Scientist: What stands out at this site on the target, an ABC transporter ATPase from Cytophagia?

Colleague: An aspartate on a strand, beside a hydrophobic patch. The starting nanobody meets it with both a tyrosine and a lysine.

Scientist: Here are the sequences, each numbered sequentially rather than by an antibody scheme.

Target: MIVPFDALPETARVWIYQSDRSLQPGESDIIKSRISGFLEKWTAHGNTLHAGVDIVHAHFIIIGLDESLSGASGCSIDSLFRDLSALGKELNVDFFNRELIAFFVNNKVKLIRRGDLKTFFTEVNAEVLTFNNLVSTKGALEQTWLQAAKFGWLKRYMPTVTV

Starting nanobody: QVQLVESGGGLVQAGGSLRLSCAASGAIYKLIAMTWFRQAPGKEREFVAAVELALGDTTYLPSVKGRFTISRDNAKNTVYLQMSSLKPEDTAVYYCGGSEGLGGTRASDIDYWGQGTQVTVSS

The predicted pose of the binder on its target:
Amino acid sequence: MIVPFDALPETARVWIYQSDRSLQPGESDIIKSRISGFLEKWTAHGNTLHAGVDIVHAHFIIIGLDESLSGASGCSIDSLFRDLSALGKELNVDFFNRELIAFFVNNKVKLIRRGDLKTFFTEVNAEVLTFNNLVSTKGALEQTWLQAAKFGWLKRYMPTVTV
Amino acid sequence: QVQLVESGGGLVQAGGSLRLSCAASGAIYKLIAMTWFRQAPGKEREFVAAVELALGDTTYLPSVKGRFTISRDNAKNTVYLQMSSLKPEDTAVYYCGGSEGLGGTRASDIDYWGQGTQVTVSS
Repeated sequence: MIVPFDALPETARVWIYQSDRSLQPGESDIIKSRISGFLEKWTAHGNTLHAGVDIVHAHFIIIGLDESLSGASGCSIDSLFRDLSALGKELNVDFFNRELIAFFVNNKVKLIRRGDLKTFFTEVNAEVLTFNNLVSTKGALEQTWLQAAKFGWLKRYMPTVTV
Repeated sequence: QVQLVESGGGLVQAGGSLRLSCAASGAIYKLIAMTWFRQAPGKEREFVAAVELALGDTTYLPSVKGRFTISRDNAKNTVYLQMSSLKPEDTAVYYCGGSEGLGGTRASDIDYWGQGTQVTVSS
């Protein structure tokens, strides 16, 4: 069952899928419509799942689930993955490329390959904003999704600061 | 969609203090910055103060620096403007703004506006 994403509680479980490129406005509409169609029929153990979708910064597909009513199963999550994979093939976009790290630079999402991170951090300071796509609740999405790169695993790619 | 609602305006004597609140609701995960602007009669909207939500960095209009403090309450998704040492020239409608980008110090940078709250400072 589709629920407006804005109506989900702060305790709602979330998944964030990052595009490997900027989505065009028409593509965002297609993706949102197709995922909404999947969410209308989404179930776990025969129970209807109450979920919503949003697309943010032309790069992030965010799925939210109100688990107070029914929780997702492993099979439910696998079916979501398959739906996104099929959609990605149709649009020639990869939602699962873990080698691409997103930064917020000049009011746009910039994707940097993991192998280019050391070079990138010679060009930007350690307070550059990045997206923590591992947040698991809508509350965490609202508070800690966007964070300074220096506060995590990316610190190892930064040059040693000398004053 | 983000909704912004201001409160806390009123009438105060010169030298007095007020605390304005701006409550954000809806798609607040899209917000990068929240900003206060003000508009006196017959004038353009003027930037007052901004806070960048991830790092907490603040920026102030020079004429209010040291008198006004912008802050936030993550638990309520609310931004505050503590105004002290108020002067008659601070009289204006105060607007909360929300931005999906960095900066937020120009009216053109603002993606979402509240309805405003009146602050009147009498001499």

Colleague: That aspartate is the target's Asp54. All structures and binding outcomes here are computed, and none has been measured.

Scientist: What's the verdict on the first trial, p.Gly101Ile in CDR3?

Colleague: Favourable: predicted binding improves. Glycine only grazes the target's Phe104 and Asn107, whereas isoleucine packs against Asn107, probably filling unused space. This becomes the running best, the basis for further substitutions and comparisons.

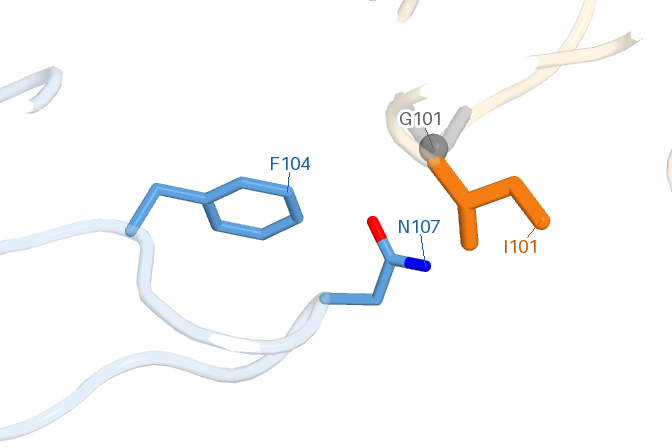
Substitution p.Gly101Ile near the target's Phe104 and Asn107, with the old residue gray, the new orange and the target's residues blue. Each close-up shows one of several predicted models, with close polar atoms joined by dashes; the text counts only contacts that most of the models share.

Scientist: True or false: p.Tyr29Phe/p.Leu55Gly strengthens binding.

Colleague: False; predicted binding is far weaker, with no reliable pose. CDR1's Tyr29 had nestled against the target's Phe5, Val56, Leu141 and Glu142, hydrogen-bonding to Asp6 and Asp54. Phenylalanine lacks its hydroxyl, while glycine removes a CDR2 side chain that lay against the target's Glu127, Leu129 and Ala148. Either loss could matter.

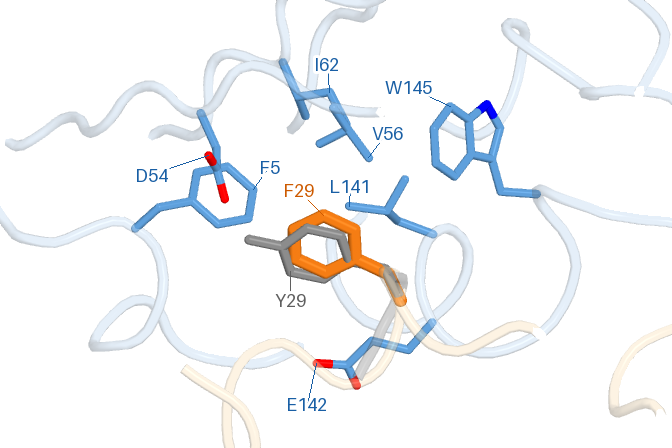
Substitution p.Tyr29Phe among the target's Phe5, Asp54, Val56 and Leu141.

Scientist: I only have budget for improvements. Does p.Lys30Arg/p.Gly104Val qualify?

Colleague: It qualifies; modelled binding goes up, and both carry forward. In CDR1, arginine keeps lysine's salt bridge to the target's Asp54 and packing on Val56, and its broader guanidinium adds a hydrogen bond to the Ile55 backbone. The binder's Tyr29 now packs on Asp54 too. CDR3's position 104 makes no lasting contact either way, so arginine is the likelier contributor, though it isn't tested alone.

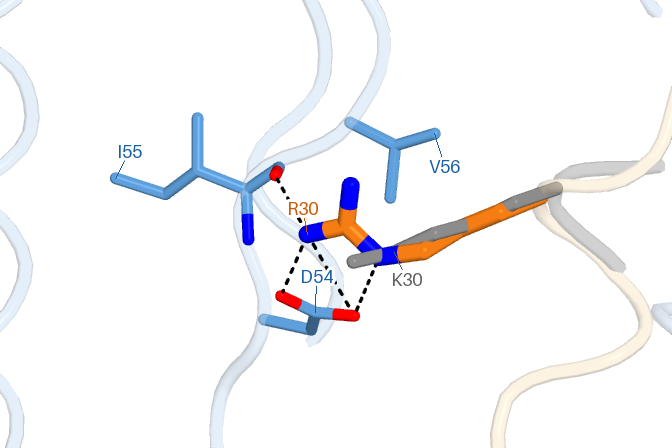
Substitution p.Lys30Arg beside the target's Asp54, Ile55 and Val56.

Scientist: And the verdict on p.Gly26Asp/p.Glu100Asp?

Colleague: Unfavourable, with much weaker predicted binding. CDR1's Gly26 only brushed the target's Asp6 and Glu142. Aspartate gains a salt bridge to Lys138 but sits near Glu10 and Glu142, so repulsion may outweigh it. CDR3's position 100 stays marginal. The binder's Tyr29 gains the target's Ile62, while the binder's Ile32 loses Leu146.

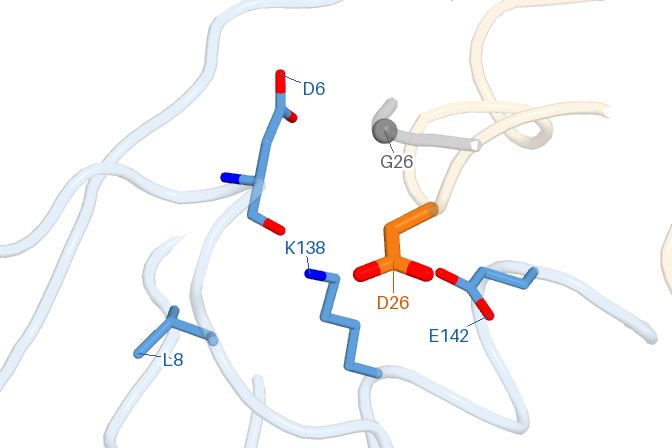
Substitution p.Gly26Asp near the target's Asp6, Lys138 and Glu142.

Scientist: True or false: p.Arg30Gln/p.Leu55Met tightens binding.

Colleague: False; computed binding weakens. Glutamine still hydrogen-bonds to the target's Asp54, but the salt bridge and the Ile55 backbone bond disappear, a plausible cost. Methionine trades the target's Leu129 for Glu127, Ala148 and Phe151, and the binder's Ile32 again loses Leu146, so the blame may be shared.

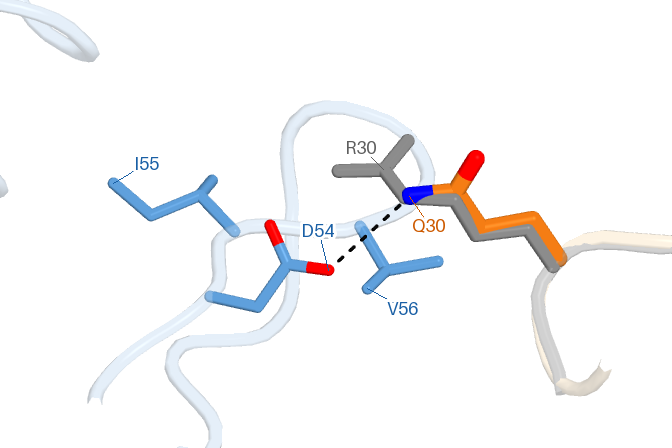
Substitution p.Arg30Gln beside the target's Asp54, Ile55 and Val56.

Scientist: Does p.Ala54Asn/p.Leu55Arg earn a place in my budget?

Colleague: It doesn't; predicted binding is flat. In CDR2, Ala54 packs on the target's Leu129 and Leu146; asparagine gives up Leu129 but hydrogen-bonds to the Leu146 backbone. Arginine rests on Leu129 as leucine did. Even new hydrogen bonds from framework Ala75 and Lys76 to the target's Gln143 bring no net benefit.

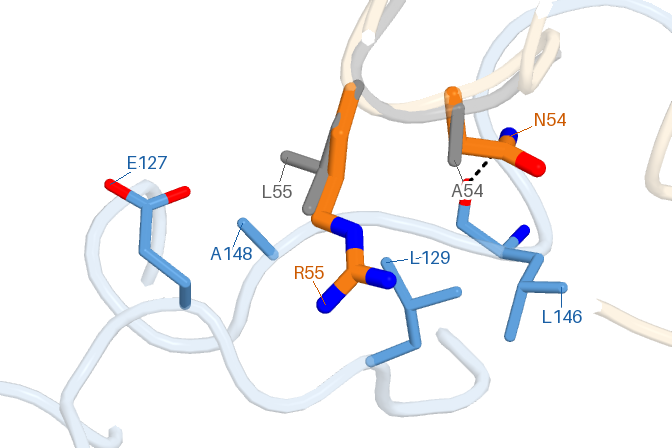
Substitutions p.Ala54Asn/p.Leu55Arg near the target's Glu127, Leu129, Leu146 and Ala148.

Scientist: What's the verdict on p.Tyr29Glu/p.Leu102Met?

Colleague: Very unfavourable: predicted binding falls sharply, and no dependable pose emerges. Glutamate replaces the ring on the hydrophobic patch and would bring negative charge near the target's Asp54 and Glu142. That seems harsher than methionine replacing CDR3's Leu102, which had packed on the target's Phe104 and Leu129.

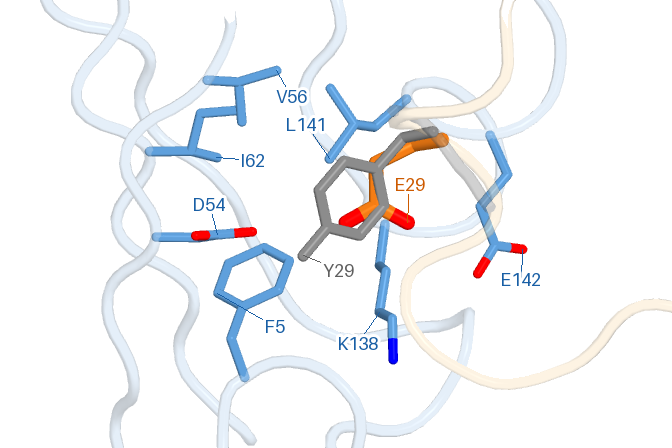
Substitution p.Tyr29Glu, laid onto the earlier design's pose, among the target's Phe5, Asp54, Val56 and Glu142.

Scientist: True or false: p.Ala54Phe/p.Leu55Ile/p.Leu102Ala improves binding.

Colleague: False; modelled binding is essentially unchanged. Phenylalanine and isoleucine touch the same target leucines as their predecessors. Ala102 loses its packing but keeps the backbone hydrogen bond to the target's Asn107, which may matter more. Once more, the binder's Tyr29 gains Ile62 and its Ile32 loses Leu146.

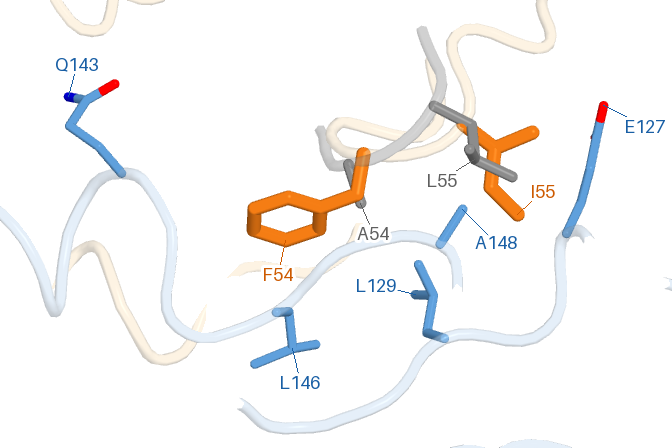
Substitutions p.Ala54Phe/p.Leu55Ile near the target's Leu129, Leu146 and Ala148.

Scientist: Is p.Leu55Thr worth paying for?

Colleague: No; expected binding stays level. The smaller threonine hardly reaches the target's Leu129, which suggests that leucine's packing there contributes little.

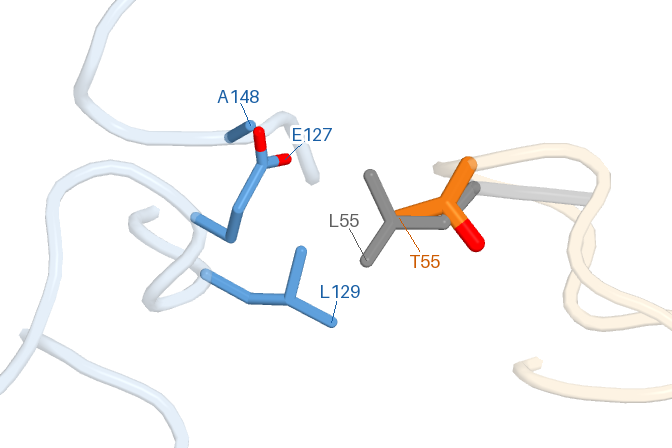
Substitution p.Leu55Thr near the target's Glu127, Leu129 and Ala148.

Scientist: Your verdict on p.Ala33Ser/p.Asp57Lys?

Colleague: Favourable: computed binding improves, and both join the running best. Neither CDR1's position 33 nor CDR2's position 57 holds a stable contact before or after, so contacts don't explain it. The binder's Asp57 did lie near the target's Glu127 in the starting design, so lysine might suit the local charge better.

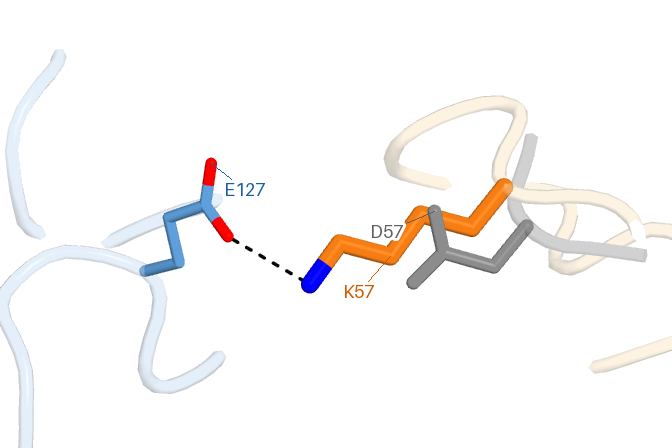
Substitution p.Asp57Lys with the target's Glu127.

Scientist: True or false: p.Ala27Val strengthens binding.

Colleague: False; the prediction is about the same. This CDR1 alanine skims the target's Asp6 and Asp54, and valine packs on Asp6. A greasy side chain presumably gains little against an aspartate.

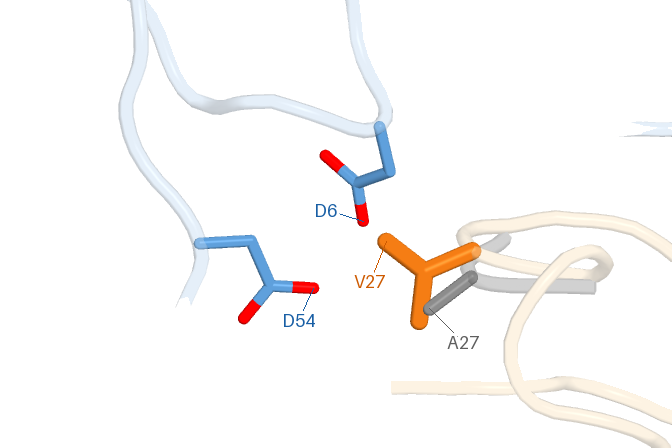
Substitution p.Ala27Val near the target's Asp6 and Asp54.

Scientist: Would p.Gly26Tyr/p.Leu102Met make my budget?

Colleague: It wouldn't; predicted binding is flat. Tyrosine settles against the target's Asp6, while methionine keeps Phe104 and the Asn107 bond and adds Leu129. Tolerance of methionine here points to Glu29 as the cause of the earlier lost pose. Position 26 also accepts bulk, hinting that charge was aspartate's problem.

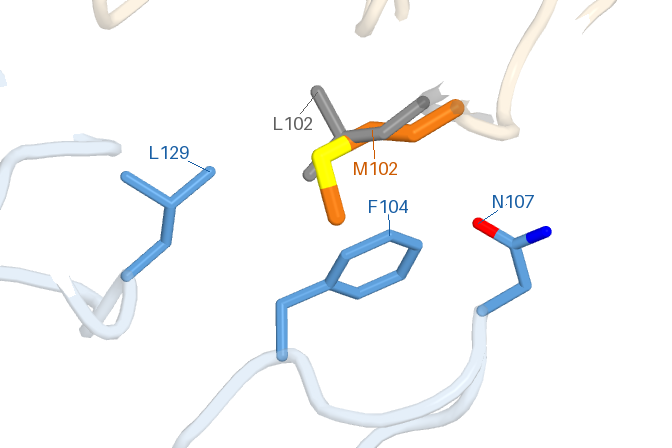
Substitution p.Leu102Met beside the target's Phe104, Asn107 and Leu129.

Scientist: What's the verdict on p.Ile28Val/p.Arg30Tyr?

Colleague: Unfavourable, with weaker modelled binding. In CDR1, valine packs on the target's Glu142 as isoleucine did. Tyrosine hydrogen-bonds to the target's Asp54 and Ile55 backbone but cannot form a salt bridge. Both uncharged replacements for Arg30 accompany a decline, implicating the charge, though neither comes alone.

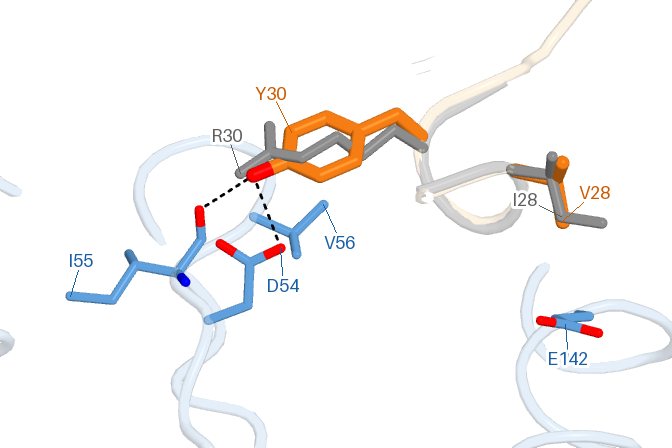
Substitutions p.Ile28Val/p.Arg30Tyr near the target's Asp54, Ile55, Val56 and Glu142.

Scientist: True or false: p.Ile32Tyr improves binding.

Colleague: False; computed binding scarcely moves. Tyrosine keeps this CDR1 position's packing on the target's Phe104 and Leu146, and adds packing and a hydrogen bond with His57. There is apparently room for a ring, but no reward.

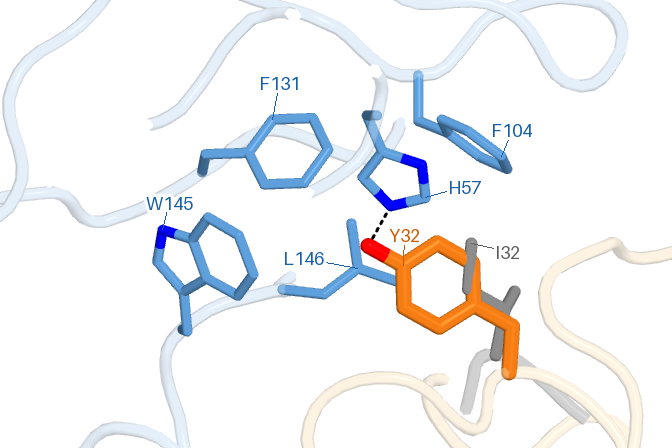
Substitution p.Ile32Tyr among the target's His57, Phe104 and Leu146.

Scientist: Does p.Met34Val/p.Leu102Thr/p.Ile110Val qualify for my budget?

Colleague: It qualifies; predicted binding rises, and all three are kept. Threonine gives up leucine's packing on the target's Phe104 but retains the backbone bond to Asn107. Positions 34 in CDR1 and 110 in CDR3 have no consistent target contact before or after. The contacts don't account for the gain, and no single substitution can be credited.

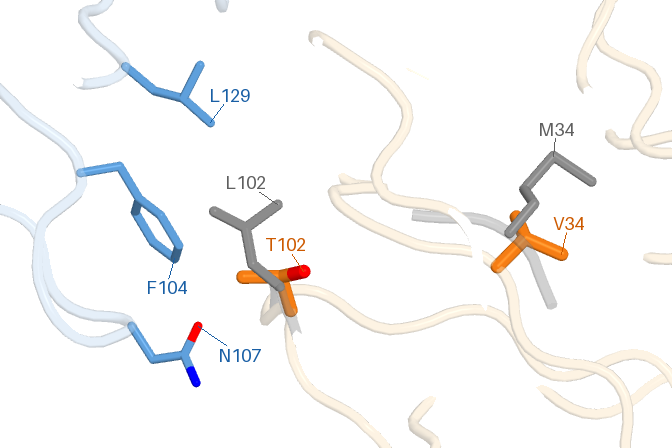
Substitutions p.Met34Val/p.Leu102Thr, with the target's Phe104, Asn107 and Leu129.

Scientist: Which design comes out best overall?

Colleague: That one, with a confidently modelled interface and far better predicted binding than the start. It carries p.Lys30Arg/p.Ala33Ser/p.Met34Val/p.Asp57Lys/p.Gly101Ile/p.Leu102Thr/p.Gly104Val/p.Ile110Val.

Its sequence is: QVQLVESGGGLVQAGGSLRLSCAASGAIYRLISVTWFRQAPGKEREFVAAVELALGKTTYLPSVKGRFTISRDNAKNTVYLQMSSLKPEDTAVYYCGGSEITGVTRASDVDYWGQGTQVTVSS

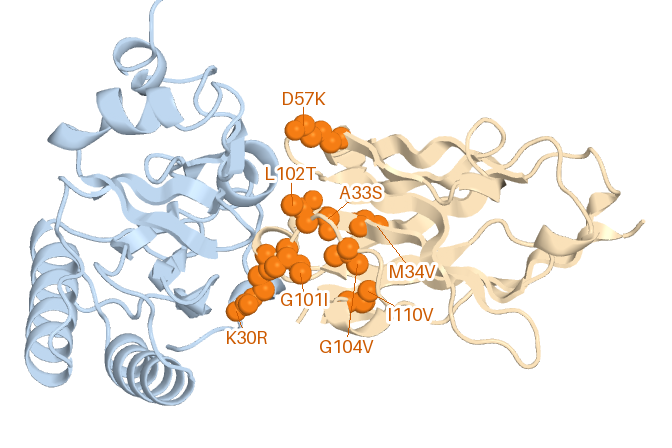
The final complex, with the target pale blue, the binder pale orange and side chains that differ from the start as orange spheres.

Scientist: So what does this target want from a binder?

Colleague: The predictions favour a CDR1 anchor: tyrosine at 29, covering the target's Phe5, Val56 and Leu141 while hydrogen-bonding to Asp54, and a positive side chain at 30, preferably arginine, pairing with that aspartate. The binder's Ile28 and Ile32 add packing, and framework Asn74 and Asn77 hold the target's Gln143. In CDR3, they favour isoleucine at 101 and a backbone bond from 102, both engaging the target's Asn107.

Binder positions 54, 55 and 102 accept varied side chains, and extra bulk at 26, 27 or 32 brings no evident gain. Judging from combined substitutions, avoid replacing Tyr29, neutralising position 30, or putting acids at 26 or 29, near the target's own carboxylates.